# Editing a minibinder against a Myroides superoxide dismutase

The target is a superoxide dismutase from Myroides, a member of the enzyme family that converts superoxide to oxygen and hydrogen peroxide. The site is a mostly helical surface mixing charged, aromatic and aliphatic side chains.

Target sequence: MKRIKSLNLVLYFLAFLAASCGKKNDLVEVEIPKRETFIVEKKSALGQEKVKTKQGPFDMNPLAFQYEELSELFKPEEMALHYGEIHLSYANRLNTAIHNTPFVTDSLVGILTKVTPAQVEINHLASAYYNHNFFWQSISKETTTSPNTTLSAMITSSFGSYNNLKAEITRMAVEFEGSGWLWLIADHRNNLTLLTTENNTNPITLRLGKPLLVIDLWEHAYLASYKNDKEKYIKALLPHLNWEFANRRLSEQ

The binder has 66 residues and meets this surface with two helices and an N-terminal loop.

Starting binder: MAGLSREERREILAEILLELFDESRAAVRSIRAEARSSEGVSPASRKNLEEIREEIIEVIRRLEAL

Predicted starting complex, target first:
Amino acid sequence: MKRIKSLNLVLYFLAFLAASCGKKNDLVEVEIPKRETFIVEKKSALGQEKVKTKQGPFDMNPLAFQYEELSELFKPEEMALHYGEIHLSYANRLNTAIHNTPFVTDSLVGILTKVTPAQVEINHLASAYYNHNFFWQSISKETTTSPNTTLSAMITSSFGSYNNLKAEITRMAVEFEGSGWLWLIADHRNNLTLLTTENNTNPITLRLGKPLLVIDLWEHAYLASYKNDKEKYIKALLPHLNWEFANRRLSEQ
Amino acid sequence: MAGLSREERREILAEILLELFDESRAAVRSIRAEARSSEGVSPASRKNLEEIREEIIEVIRRLEAL
């Protein structure tokens, strides 16, 4: 019998615990709790209405849909983990990281355009928070949104057809290795380009075109519903792309 | 029912944990760099590592409960 992988996992776990060797002194004193006022409110099964940051200038944007409304794309419990925990964690940690910095009064795009390479943590957190905000707007519970006349013409000019665009999205997502994002961007000449970015890098920090849509290629986005079958994930996602959002982004400015 | 199976929960929680370990490693590198500077380790860097640590502990607790 073979047991090699479990031993390696234990070694990583023990090494991490040793690295967090700080004294646990933050627990001794607690803030005086406020009595919560009971307000009658309809509770969702997975607590979607309670997803909000602890404090700070950034909060969670409410989704345009209930978790259950996307159940053909993502299991509702997977949505609760992705939006309600992973994305929420980035928002909370961003608020902590910018506290007592000049960034506390900036917009999110303002932070992304000003952050320096030496400010690695703020860049990482702001980018992750932005990319997830963009992703939730890039998908729709409706499968009937479509590019408008202008965006359709740009798709035809850049890719030959909408079907060619879908095929290229699928190919690029399947071939992408590691964690990252797949963007549809419009350049200054109204050409469309597909771009993959590693980790949480995005077109704003790279100063590349105007993003119209994004697809999350981090394993946490598809692992629970699709395992490692990225092709199945993308084929399920493509009908749910929010072209209404893309149309609006194209026409703004 | 649209819930995750026990095995599906174990898989995604394990993936989240691996992501948190990578972020923890990056946070420790930032602290080490700051410790070598004249200004020392910032309170924000300490809080960031504490928050990552708290999330790791919670994910481990959930994995152990499965």

Every structure here is computed, and every rise, fall or tie in affinity is an estimate rather than a measurement. Each variant is built on the current lead, initially the starting binder, and compared with it. Edits always belong to the binder.

## Ala2Tyr + Arg9Asn

Ala2, in the loop, grazes target Lys75, Pro76 and Glu77, while Arg9, in the first helix, forms a salt bridge with that same Glu77. What follows from enlarging one and neutralizing the other?

Prediction: Computed affinity decreases sharply, and the variant has no reliable placement. Losing the charge pair is a plausible cause, although the bulky tyrosine may contribute.

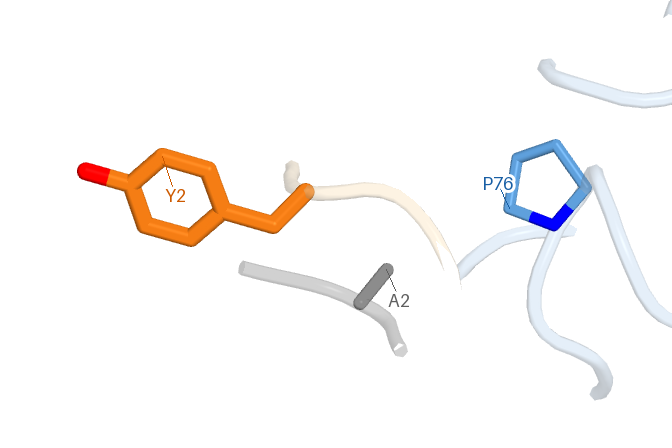
Ala2Tyr beside target Pro76, with the old side chain gray, the new one orange and target residues blue. Here and below, any dashes link polar atoms that lie close in one sampled model; only those that persist from model to model count as bonds in the text.

## Ile12Val + Glu23Ile

In the first helix, Ile12 rests against target Leu81 and Ala224. Glu23 hydrogen-bonds to target Tyr90 and pairs with target Arg93. How do valine and isoleucine fare here?

Prediction: The variant is predicted to bind worse, and its position is uncertain. Valine offers less nonpolar surface and isoleucine cannot make glutamate's polar bonds, so either could be responsible.

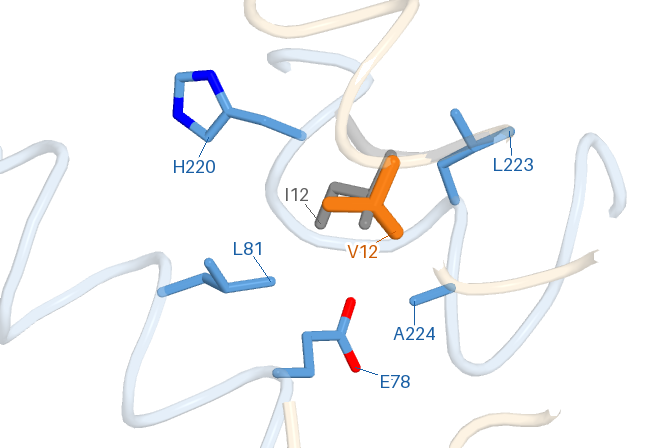
Ile12Val overlaid on the earlier pose, near target Leu81, His220 and Ala224.

## Asn48Leu + Glu51Asp

On the second helix, Asn48 hydrogen-bonds to target Glu121, and Glu51 lies against target Arg93 and Thr96, hydrogen-bonding to the latter. What if the amide turns nonpolar and the acid gets shorter?

Prediction: Predicted affinity decreases steeply, with no dependable model of the complex. Leucine's side chain cannot hydrogen-bond, and aspartate may fall short of the threonine.

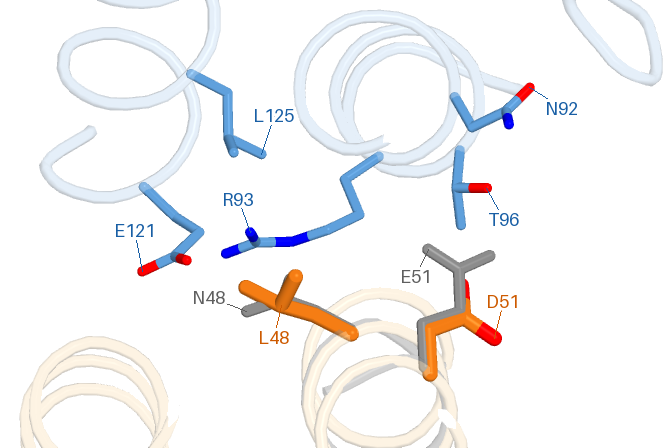
Asn48Leu + Glu51Asp overlaid on the earlier pose, near target Arg93, Thr96 and Glu121.

## Leu4Met + Glu11Asp

Leu4, in the loop, touches target Lys75 and Glu77, with a backbone hydrogen bond to Glu77. Glu11, in the first helix, forms a salt bridge with target Lys227. Do two conservative edits matter?

Prediction: This variant is predicted to bind far better and becomes the current lead. Met4 keeps the backbone bond and reaches target Glu78 and Ala224, while Asp11 gives up its salt bridge and lies against target Leu223. Flexible methionine may fit this surface more closely, but the edits cannot be credited separately.

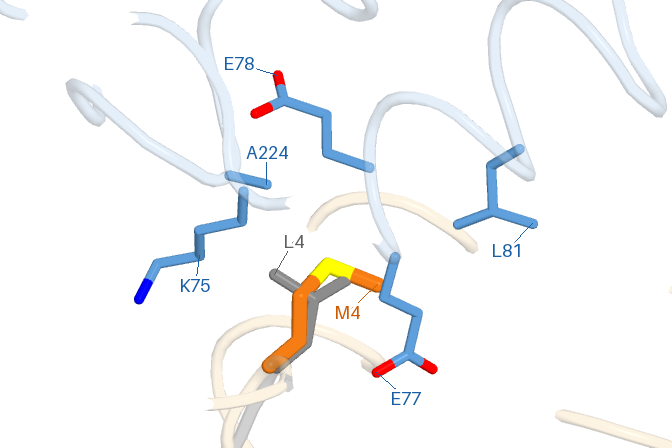
Leu4Met among target Lys75, Glu77, Glu78, Leu81 and Ala224.

## Met4Leu + Arg62Leu

Met4 contacts target Glu77, Glu78 and Ala224, and Arg62, late in the second helix, pairs with target Glu85. What happens with leucine at both positions?

Prediction: A large decrease in predicted affinity follows, and the binder finds no convincing position. Methionine's reach and the arginine's charge disappear together, and both may matter.

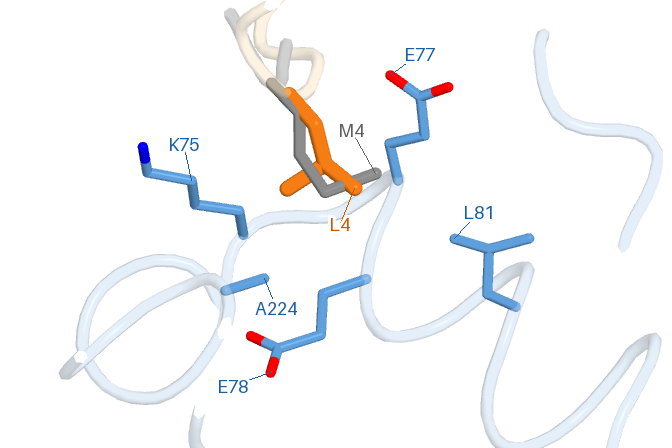
Met4Leu beside target Glu77, Glu78 and Ala224.

## Ser30Ala

Ser30, in the first helix, only brushes target Val120. What is its hydroxyl worth?

Prediction: The variant is predicted to bind much worse and cannot be placed reliably. This lone edit accounts for the result, yet such a faint contact does not explain it.

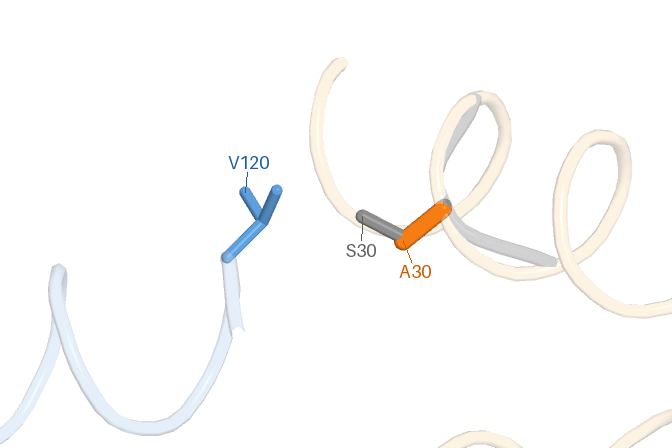
Ser30Ala overlaid on the earlier pose, near target Val120.

## Met4Leu + Glu23Arg

Met4 still lies by target Glu77, Glu78 and Ala224. Glu23 hydrogen-bonds to target Tyr90 and His124 and pairs with target Arg93. What does a charge reversal do alongside the return to leucine?

Prediction: Predicted affinity decreases greatly, leaving the binding geometry unresolved. Arg23 would face another arginine, probably turning attraction into repulsion, though Met4Leu may share the cost.

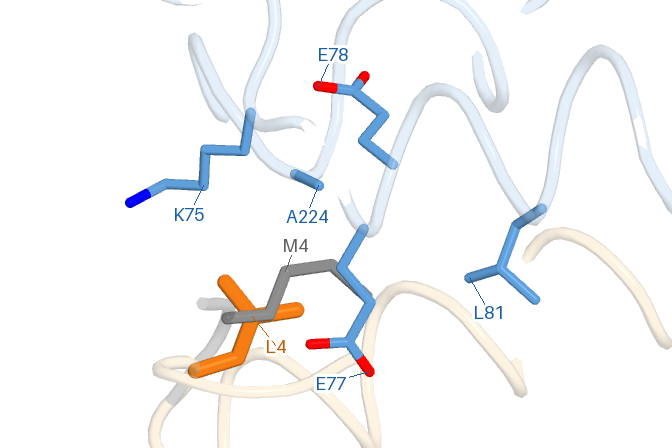
Met4Leu overlaid on the earlier pose, near target Glu77, Glu78 and Ala224.

## Ala26Val

Ala26, in the first helix, has no consistent contact with the target. Does a larger, branched side chain change anything?

Prediction: Predicted affinity increases, and this variant is now the current lead. Val26 lightly meets target Val120, and binder Glu23 settles against target His124, although binder Glu51 loses its close fit with target Thr96. The added nonpolar bulk probably begins to fill a gap.

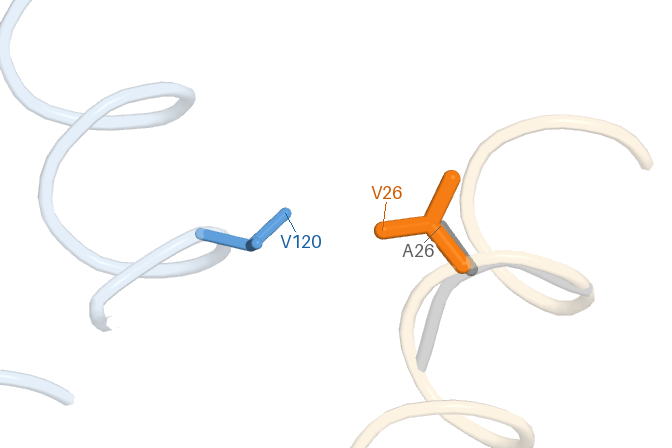
Ala26Val near target Val120, with the old binder overlaid on the new pose.

## Lys47Glu + Glu55Asn

On the second helix, Lys47 leans on target Thr96 and Glu55 hydrogen-bonds to target Ser89. What comes of reversing one charge and removing the other?

Prediction: The pair is predicted to bind worse, even though Glu47 and Asn55 retain those contacts. The contacts give no clear explanation, but removing an acid near target Arg93 may weaken electrostatic attraction.

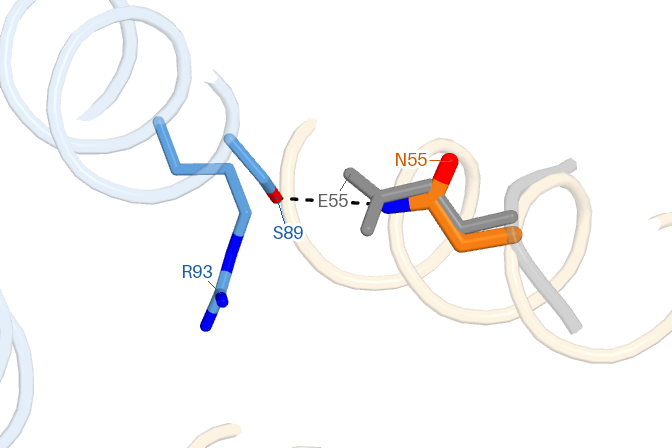
Glu55Asn beside target Ser89 and Arg93.

## Glu15Ala + Glu23Asp

Glu15, in the first helix, touches target Glu219, His220 and Leu223, placing two acids close together. Glu23 engages target Tyr90, Arg93 and His124. What happens when both side chains shrink?

Prediction: Computed affinity increases, making this the current lead. Ala15 just skims target Glu219 and Leu223. Asp23 keeps the salt bridge to target Arg93 and the hydrogen bond to His124, and rests against Tyr90.

Nearby, binder Ile12 gains contact with target His220, and binder Val26 closes on target Val120 and His124, while binder Asn48 loses its hydrogen bond to target Glu121. Relief of repulsion and a closer fit are plausible reasons, though neither edit is tested alone.

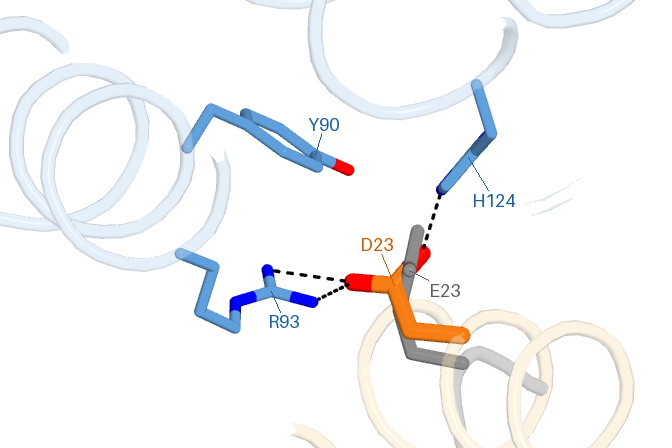
Glu23Asp among target Tyr90, Arg93 and His124.

## Gly3Asn + Asn48Tyr

Gly3, in the loop, grazes target Lys75 and Glu77. Asn48 hydrogen-bonds to the backbone of target Arg93 and touches target Glu121. How does the interface respond to larger polar residues?

Prediction: The variant is predicted to bind far worse. Asn3 stays peripheral, and Tyr48 hydrogen-bonds to target Arg93 while contacting Glu121 and Leu125. However, binder Val26 parts from target His124, and binder Ile52 from target Arg93. The ring may be prying its neighbors away, or the loop may need glycine's flexibility.

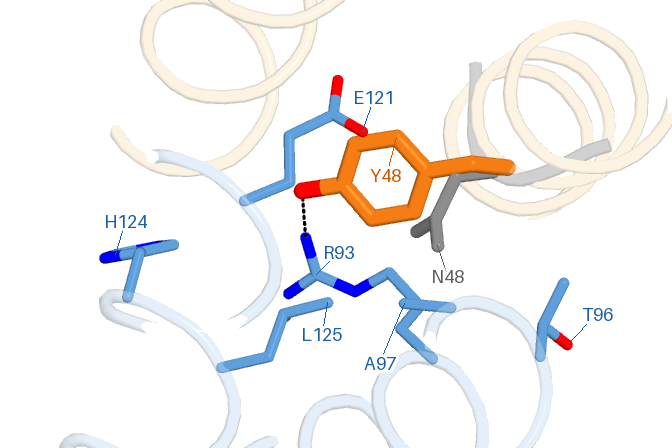
Asn48Tyr among target Arg93, Glu121, His124 and Leu125.

## Arg9Thr + Glu55Leu

Arg9 pairs with target Glu77. In the current lead, Glu55 pairs with target Arg93 as well as hydrogen-bonding to target Ser89. Can uncharged residues do these jobs?

Prediction: Predicted affinity decreases substantially. Thr9 has no lasting target contact, and Leu55 only skims target Ser89 and Arg93. A new salt bridge from binder Glu8 to target Lys227 apparently cannot make up for the lost charge pairs.

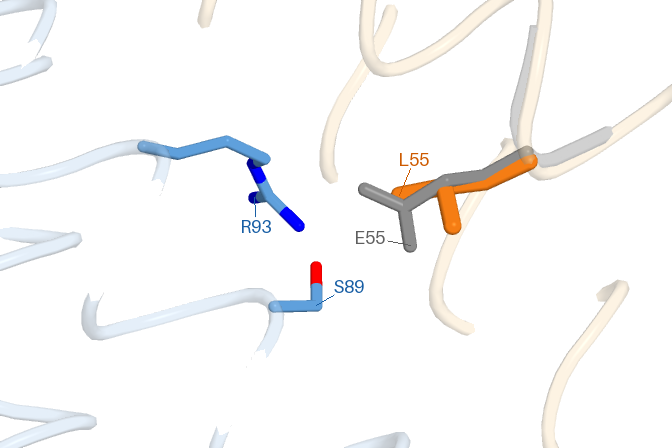
Glu55Leu beside target Ser89 and Arg93.

## Ile12Leu + Ala44Gln

Ile12 sits against target Leu81 and His220, and Ala44, in the second helix, against target Ala97. What do different branching and a longer polar side chain bring?

Prediction: The variant is predicted to bind better and takes over as the current lead. The binder shifts, and Leu12 adds target Glu78 and Ala224 to its contacts, while binder Met4 leaves target Leu81. Gln44 stays against target Ala97 and hydrogen-bonds to the backbone of target His99. Fuller packing, the new bond or both may explain the gain.

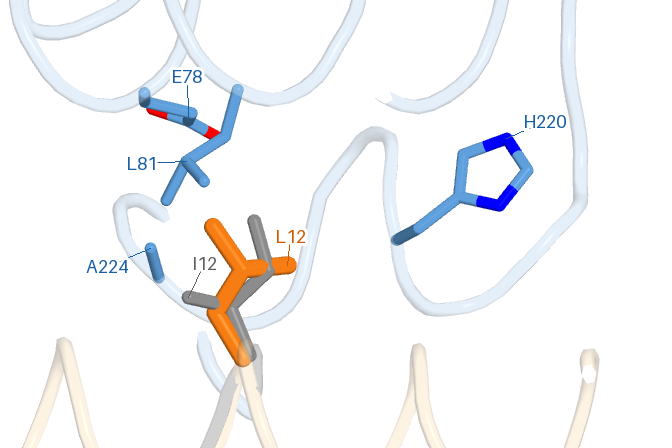
Ile12Leu among target Glu78, Leu81, His220 and Ala224, with the old binder overlaid on the new pose.

## Ala27Thr + Lys47Glu

Ala27, in the first helix, brushes target Glu121, and Lys47 still leans on target Thr96. What does an added hydroxyl do together with this charge reversal?

Prediction: Predicted affinity is essentially unchanged, so the current lead stays. The binder shifts, Thr27 hydrogen-bonds to target Glu121, and Glu47 remains against target Thr96. Both edits may be neutral, or the new bond may offset a cost at position 47.

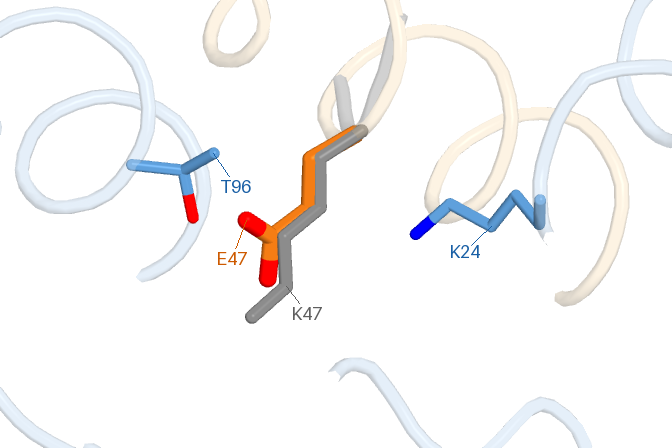
Lys47Glu near target Lys24 and Thr96, with the old binder overlaid on the new pose.

## Glu19Ile + Asn48Leu

Glu19, in the first helix, hydrogen-bonds to target Tyr90 and His220 and lies against Trp218. Asn48 bonds to the backbone of target Arg93 and touches Thr96 and Glu121. Can nonpolar contact substitute for these bonds?

Prediction: This variant is predicted to bind much worse. Ile19 meets target Phe38, Ile86, Trp218 and His220, while Leu48 contacts target Arg35 instead of its former partners. The binder moves, and its Met4 and Arg9 lose their bonds to target Glu77. The replaced polar groups probably help hold the helices in register.

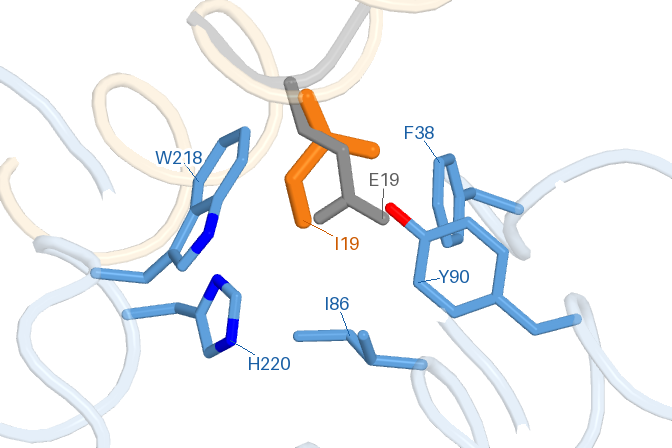
Glu19Ile among target Phe38, Ile86, Tyr90, Trp218 and His220, with the old binder overlaid on the new pose.

## The resulting design

The best design overall carries Leu4Met + Glu11Asp + Ile12Leu + Glu15Ala + Glu23Asp + Ala26Val + Ala44Gln. It is predicted to bind far better than the starting binder, and its interface is modelled with confidence.

Final binder: MAGMSREERRDLLAAILLELFDDSRVAVRSIRAEARSSEGVSPQSRKNLEEIREEIIEVIRRLEAL

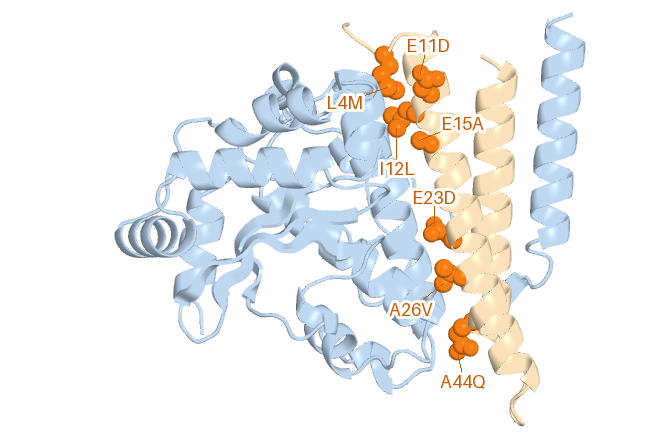
The whole final complex, with the target pale blue, the binder pale orange and side chains that differ from the start as orange spheres.

## What this target wants from a binder

The predictions favor well-fitted nonpolar side chains at binder positions 4, 12 and 26: methionine by target Glu77 and Glu78, leucine by target Leu81 and Ala224, and valine by target Val120 and His124. Of these, only valine's benefit is shown in isolation.

They also favor complementary charges, with binder Arg9 and Arg62 facing target Glu77 and Glu85, and binder Asp23 and Glu55 facing target Arg93. Hydrogen-bonding side chains suit the rest: binder Glu19 for target Tyr90 and His220, binder Glu51 for target Thr96, and the amides of binder Gln44 and Asn48 for the target's backbone.

On this evidence, mostly from paired edits, avoid a long acid at binder position 15 beside target Glu219, a positive or nonpolar residue at 23, and leucine or tyrosine at 48. Keep binder Ser30 too, since alanine there carries a large predicted cost that the contacts leave unexplained.